Scientist: How does a nanobody grip a surface where charged side chains, which water readily solvates, sit among hydrophobic ones on exposed strands and loops? That is the problem posed by UPF0235 protein AUJ12_03860, from unclassified Alphaproteobacteria.

The target sequence is MVAHDTPERQIIHIRLSPSASKNAIGEWVKNEQDQTVLKISVTTVPENGKANIALIKLLSKEWNIPKSSIVIEKGKTDRNKILSVPQNTVHIPE

The starting nanobody is EVQLVESGGGVVQPGGSLRLSCVASRISYDLEFVAWYRQTPGNQRDWLATIGTADRLNYADSVKGRFTVSRDNAKNTVYLQMNSLRPEDTALYYCRDLLYNYWGQGTLVTVSS

The two are predicted to dock like this:
Amino acid sequence: MVAHDTPERQIIHIRLSPSASKNAIGEWVKNEQDQTVLKISVTTVPENGKANIALIKLLSKEWNIPKSSIVIEKGKTDRNKILSVPQNTVHIPE
Amino acid sequence: EVQLVESGGGVVQPGGSLRLSCVASRISYDLEFVAWYRQTPGNQRDWLATIGTADRLNYADSVKGRFTVSRDNAKNTVYLQMNSLRPEDTALYYCRDLLYNYWGQGTLVTVSS
């Protein structure tokens, strides 16, 4: 049992492509800052948080976690987003 | 690149208080999701407290009620207020940016008679 150095949340970096042909979880890639980023596409338009709602819905279904457990911590109006989710939700490749 | 800098460590007697500060090396970098850790020699860094976006707060049971984390957005500074200090709180204290995984170099707190 290891209880002392575990934050409750996992941090995920996302590159969102709205107005795409399909809703999909794509590949993990490295960005220019050497951060591991998950590419995601949604069919919804980017305006007024519609793409964010679609993103949360897609991830909730695919990762089998409640929508309310997915928080956009940064980049609510940016295609580059940082989310927090429950610990151990997904394996982030090196 | 961004570096975090802790300050406010020192020597205090049991029952005393200290306030630690965490700042970023660049004024334009906002401290939005920050955690405090501490480390004693030969041990892993222990998580103590987190202040997230919208000032969401979480504390380890070992410090709940004694330690308070806060943020002053005008000064872009995160604080750890430590009250009722005990000899077991003696450690090197670190802040960490959880969004980008930046660490500081640590500030030493010594609690002894």

Colleague: Every structure and binding outcome here comes from computation, not experiment. Numbering runs sequentially along each chain, without an antibody scheme. Each variant is compared with the baseline, the best design so far.

Scientist: What does Asn58Tyr/Tyr100Glu do?

Colleague: The modelled interface deteriorates sharply, leaving no reliable pose. In the baseline, the binder's Asn58 in CDR2 grazes target Glu8, while its Tyr100 in CDR3 rests against target His13 and Ile82. A carboxylate may suit that partly hydrophobic patch poorly, but either change could be responsible.

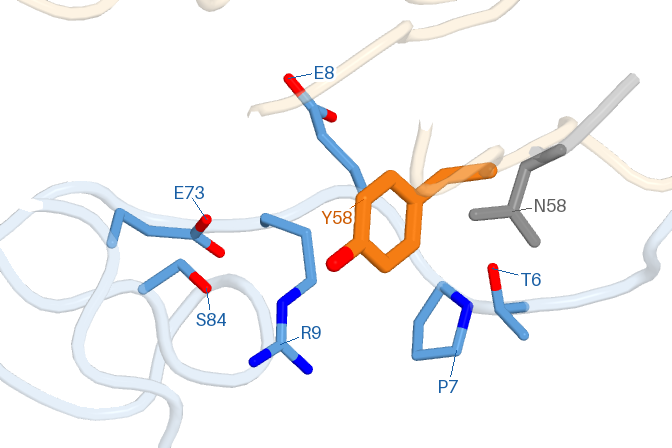
Asn58Tyr near target Glu8 and Arg9, with the old side chain gray, the new one orange and target residues blue. Throughout, dashed lines are the polar contacts of just the one model drawn; only those that persist from model to model count as bonds in the text.

Scientist: And Leu99Asn, in CDR3?

Colleague: Predicted binding is essentially unchanged. Leu99 packs against target Ile82 and makes a backbone hydrogen bond to target His13. Asn99 instead hydrogen-bonds with target Lys67 and Ser68 in a different pose, so the tie says little about asparagine in the original site. Leucine stays.

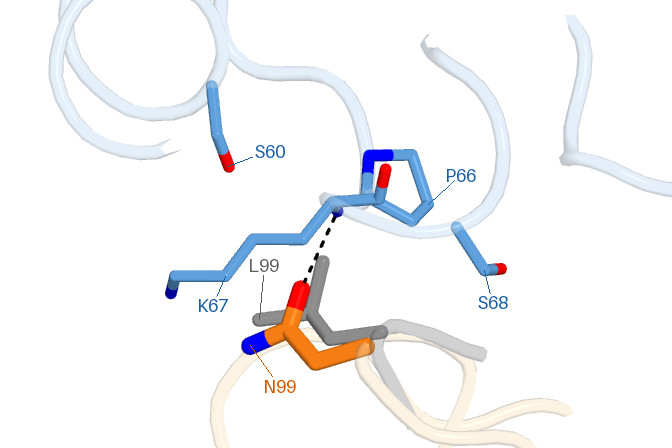
Leu99Asn near target Lys67 and Ser68, with the old binder laid onto the new pose.

Scientist: What about Tyr100His?

Colleague: It is predicted to impair binding. Tyrosine's packing on target His13 and Ile82 gives way to glancing contact with target Gln35, Lys74 and Ile82. The smaller, more polar ring probably covers the patch less well.

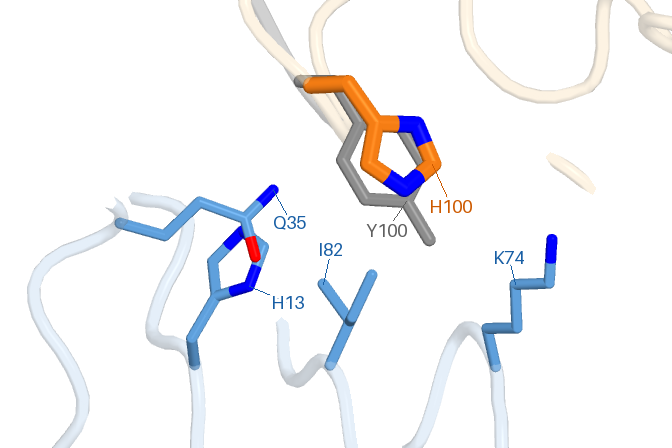
Tyr100His beside target His13, Gln35, Lys74 and Ile82.

Scientist: How does Leu99Val fare?

Colleague: The modelled interface deteriorates badly, and no dependable pose emerges. Valine is hydrophobic but shorter and branched near the backbone, so it may be unable to reach target Ile82 as leucine does.

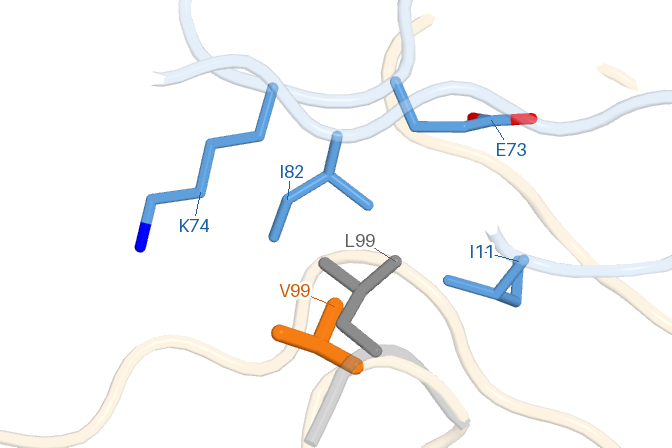
Leu99Val near target Ile11, Glu73, Lys74 and Ile82.

Scientist: And Arg56Phe, in CDR2?

Colleague: That is predicted to impair binding severely. Arg56 forms a salt bridge with target Glu73, whereas Phe56 lies against target Glu8 and Arg9 in a shifted pose. The binder's Leu99 gains packing on target Glu73 and its Thr53 loses it. The new packing apparently cannot replace the charge pair.

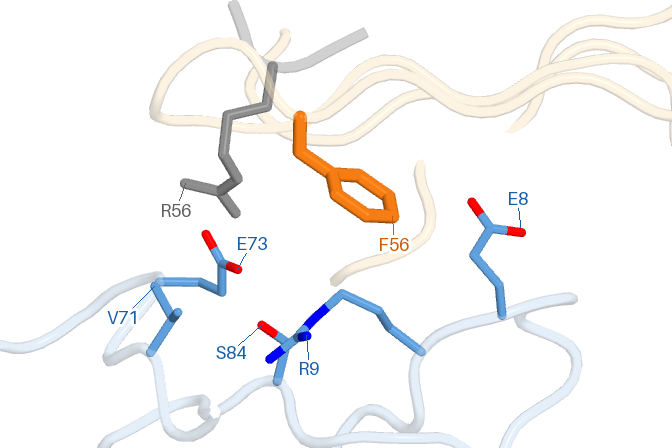
Arg56Phe near target Glu8, Arg9 and Glu73.

Scientist: What happens with Leu98Lys/Leu99Asn?

Colleague: The modelled interface deteriorates greatly, with no credible pose. Two CDR3 leucines go, one brushing target Ile11 and the other packed on target Ile82. Leu99Asn alone is neutral, which points to the lysine or the combination.

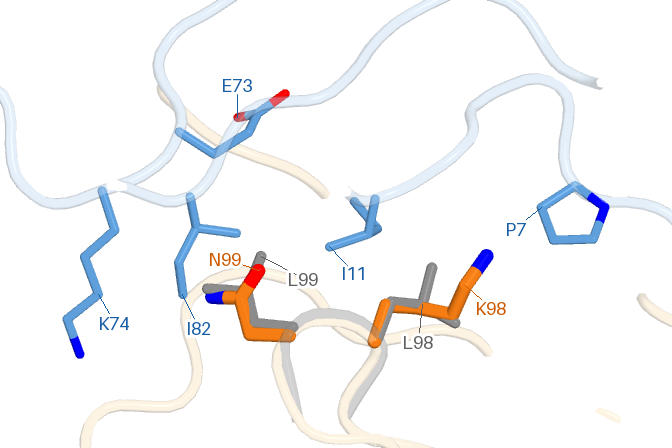
Leu98Lys/Leu99Asn near target Ile11 and Ile82, with the variant laid onto the earlier design's pose.

Scientist: What about Phe33Trp, in CDR1?

Colleague: The modelled interface deteriorates. Phe33 rests on target Glu73; tryptophan keeps that contact, adds a hydrogen bond to it and reaches target Arg9. However, the pose shifts and the binder's Thr53 loses its packing on target Glu73, so the larger ring may displace useful contacts.

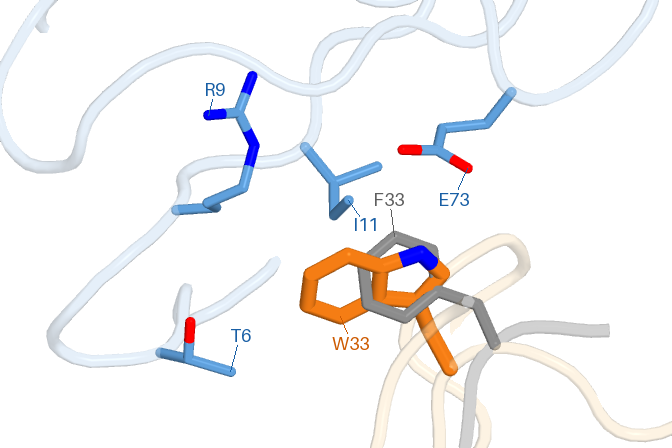
Phe33Trp beside target Arg9, Ile11 and Glu73.

Scientist: And Tyr100Asn?

Colleague: Predicted binding is impaired. Asn100 hydrogen-bonds to target Gln35, and the binder's Asn58 settles against target Glu8, but the packing on target His13 and Ile82 disappears. As with histidine, a smaller polar group seems a poor substitute for the broad ring.

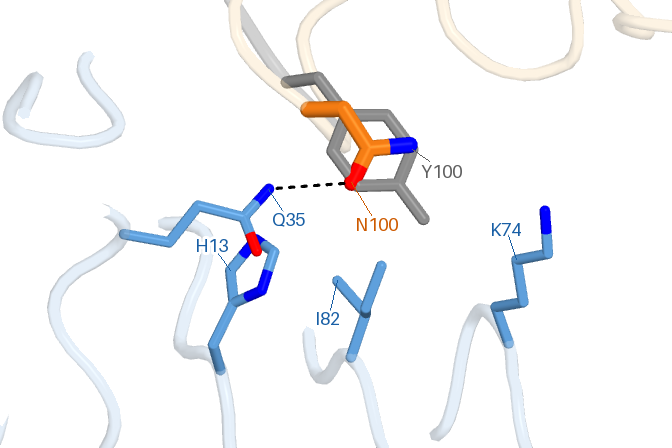
Tyr100Asn beside target His13, Gln35 and Ile82.

Scientist: How about Phe33Tyr?

Colleague: The modelled interface improves greatly, and this becomes the baseline. The ring now lies against target Ile11 as well as Glu73. The binder's framework Trp47 gains a backbone-to-backbone hydrogen bond with target Asp5, and its Asn58 packs on target Glu8, although its Arg56 nears the like-charged target Arg9. The hydroxyl has no evident hydrogen bond, so better overall seating may be the reason.

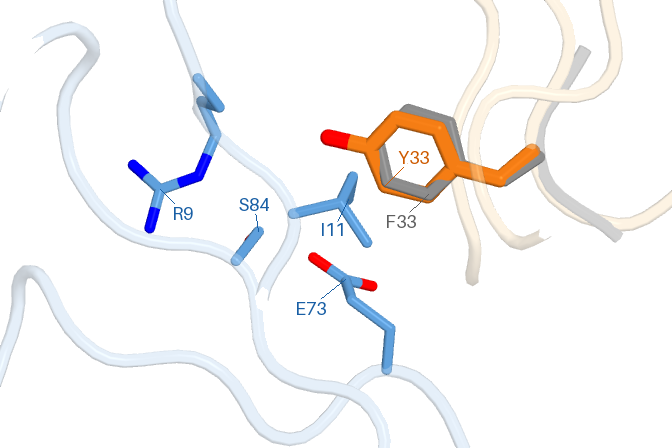
Phe33Tyr beside target Arg9, Ile11, Glu73 and Ser84.

Scientist: What does Thr53Phe do in CDR2?

Colleague: It is predicted to impair binding heavily. Thr53 hydrogen-bonds to target Glu73, while phenylalanine only packs against target Glu73 and Lys74. Covering a carboxylate while removing its polar partner is probably costly, even though the binder's Arg56 no longer crowds target Arg9.

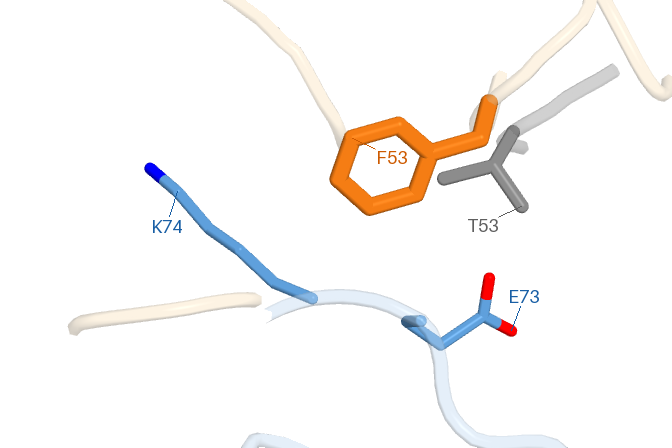
Thr53Phe beside target Glu73 and Lys74.

Scientist: And Thr53Lys/Leu99Ile?

Colleague: The modelled interface deteriorates drastically, with no trustworthy pose. The changes replace the threonine bonded to target Glu73 and the leucine against target Ile82. Lysine may be too long, and isoleucine branches like valine, but their effects cannot be separated.

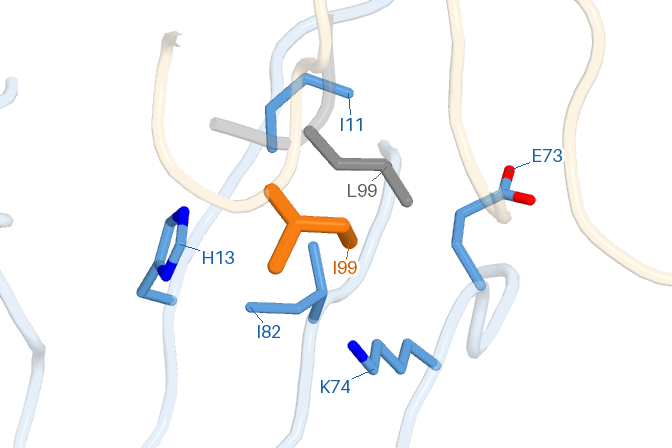
Leu99Ile near target Ile11, His13 and Ile82.

Scientist: What about Glu32Gly, in CDR1?

Colleague: Binding is predicted to be impaired. Glu32's salt bridge with target Lys74 goes, and glycine makes no stable contact. The binder's Trp47 also loses its backbone bond to target Asp5. Fresh packing, of binder Tyr37 on target Ala3 and binder Leu99 on target Lys74, seems not to compensate.

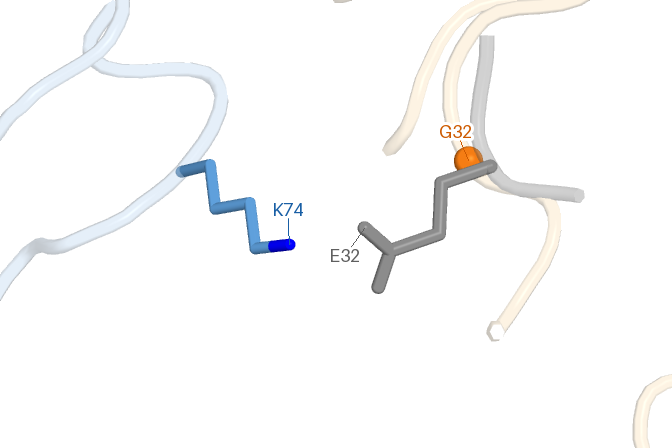
Glu32Gly beside target Lys74.

Scientist: How does Tyr33Phe/Tyr100Met fare?

Colleague: The modelled interface deteriorates markedly. Phe33 still touches target Ile11 and Glu73, while Met100 leaves target His13 and Ile82 for packing and a backbone hydrogen bond with target Gln35. Phenylalanine at 33 already fares much worse than tyrosine, so methionine's share is unclear.

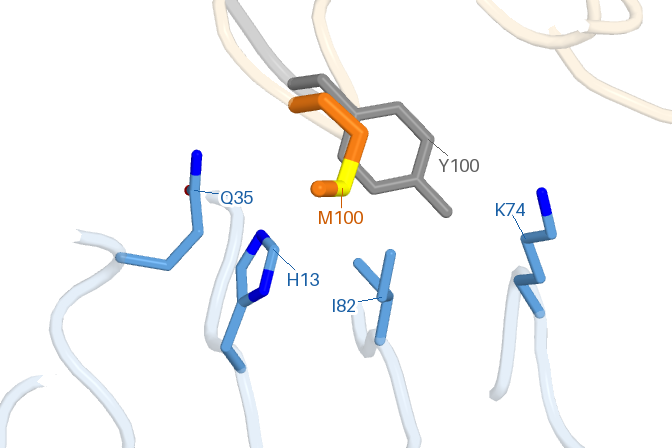
Tyr100Met near target His13, Gln35 and Ile82.

Scientist: And Tyr33Met/Asn58His?

Colleague: Together they are predicted to impair binding greatly. Met33 retains contact with target Ile11 and Glu73, but His58 lacks asparagine's hydrogen bond and packing with target Glu8, only skimming target His4, Asp5 and Thr6. The pose shifts, and the binder's Trp47 lets go of target Asp5. Either change could cause that.

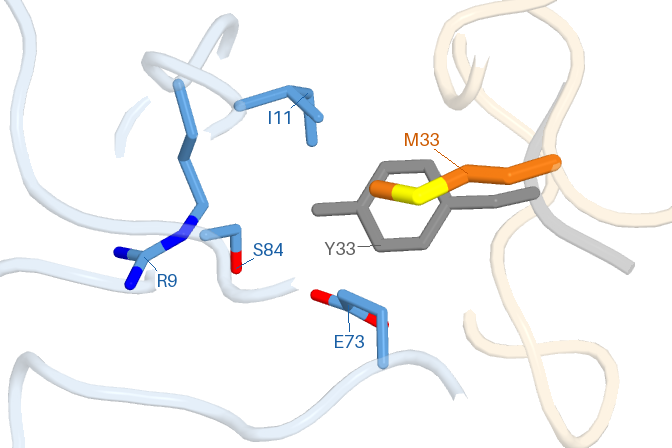
Tyr33Met beside target Arg9, Ile11 and Glu73.

Scientist: What about Tyr33Lys/Tyr100Phe?

Colleague: The modelled interface deteriorates steeply. Phe100 keeps the packing on target His13 and Ile82 and adds target Gln35. Lys33 trades packing on target Ile11 for a salt bridge with target Glu73, but sits near the positive target Arg9. The pose moves, breaking binder Trp47's backbone bond. Lysine is the likelier cause, though it is not tested alone.

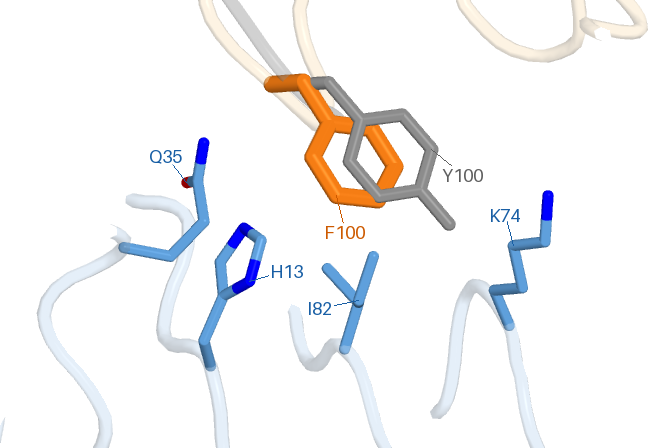
Tyr100Phe beside target His13, Gln35 and Ile82.

Scientist: What does Asn58Ser/Leu99Phe do?

Colleague: The modelled interface improves, and both changes enter the baseline. Ser58 gives up the hydrogen bond to target Glu8 and hardly reaches it. Phe99 keeps the backbone bond to target His13 and extends its packing from target Ile82 to Ile11, Glu73 and Lys74. Binder Glu32 also packs on target Lys74, and binder Tyr37 on target Pro7. The ring's wider coverage plausibly helps, but neither change is isolated.

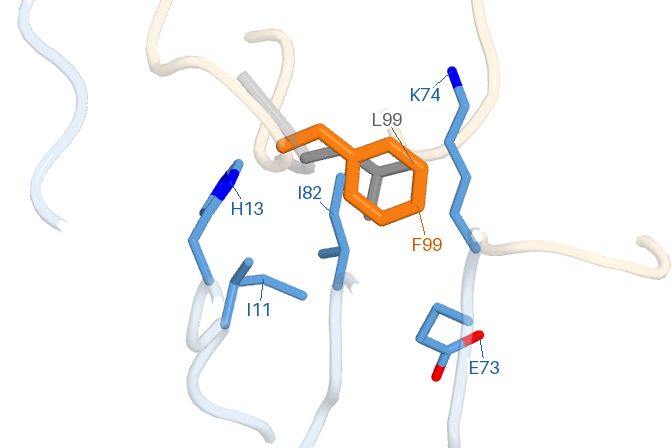
Leu99Phe among target Ile11, His13, Glu73, Lys74 and Ile82.

Scientist: And Ser58Lys?

Colleague: It is predicted to impair binding substantially. Although target Glu8 is near the serine, lysine finds no lasting partner. The binder's Tyr37 loses target Pro7, and its Trp47 loses both packing and hydrogen bonding with target Asp5. The long side chain may disturb how this target loop meets the framework.

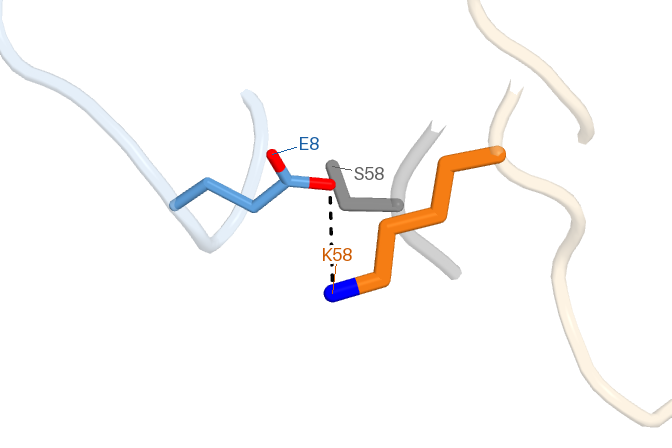
Ser58Lys near target Glu8.

Scientist: What about Tyr59Phe, in CDR2?

Colleague: The modelled interface is about the same. Either ring only brushes target Glu8, so the hydroxyl seems to matter little. The binder's Trp47 gains packing on target Glu8 without clear benefit, and tyrosine stays.

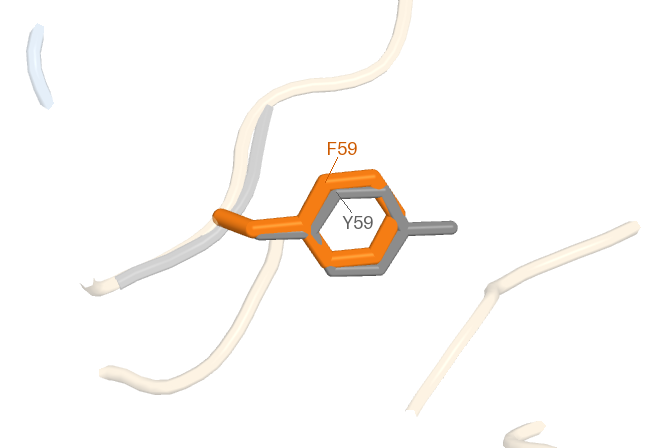
Tyr59Phe, with no target residue close enough to be drawn.

Scientist: Which design comes out best overall?

Colleague: The one carrying Phe33Tyr/Asn58Ser/Leu99Phe, whose confidently modelled interface improves greatly on the start.

Its sequence is EVQLVESGGGVVQPGGSLRLSCVASRISYDLEYVAWYRQTPGNQRDWLATIGTADRLSYADSVKGRFTVSRDNAKNTVYLQMNSLRPEDTALYYCRDLFYNYWGQGTLVTVSS

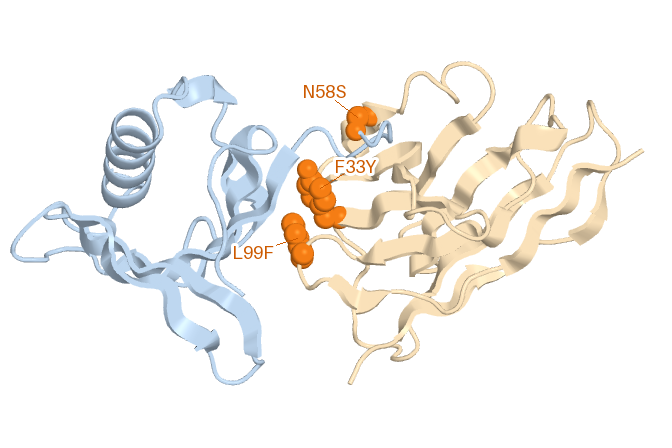
The final complex, with the target pale blue, the binder pale orange and side chains that differ from the start as orange spheres.

Scientist: So what does this target want from a binder?

Colleague: The predictions favor aromatic rings over its strands: binder Tyr33 on target Ile11 and Glu73, Tyr100 on target His13 and Ile82, and Phe99 spanning both isoleucines, though that ring arrives together with Ser58. They also favor matched polar partners, with binder Glu32 facing target Lys74, and binder Thr53 and Arg56 holding target Glu73. The binder's framework, through Tyr37, Gln44, Asp46, Trp47 and Ala60, meets the target loop from His4 to Pro7, and a small residue at binder position 58 appears compatible with that.

In the binder, the predictions argue against smaller polar residues at 100, valine at 99, tryptophan at 33, lysine at 58, and removing the polar partners at 32, 53 or 56. A new contact seems to help little when it unseats existing ones.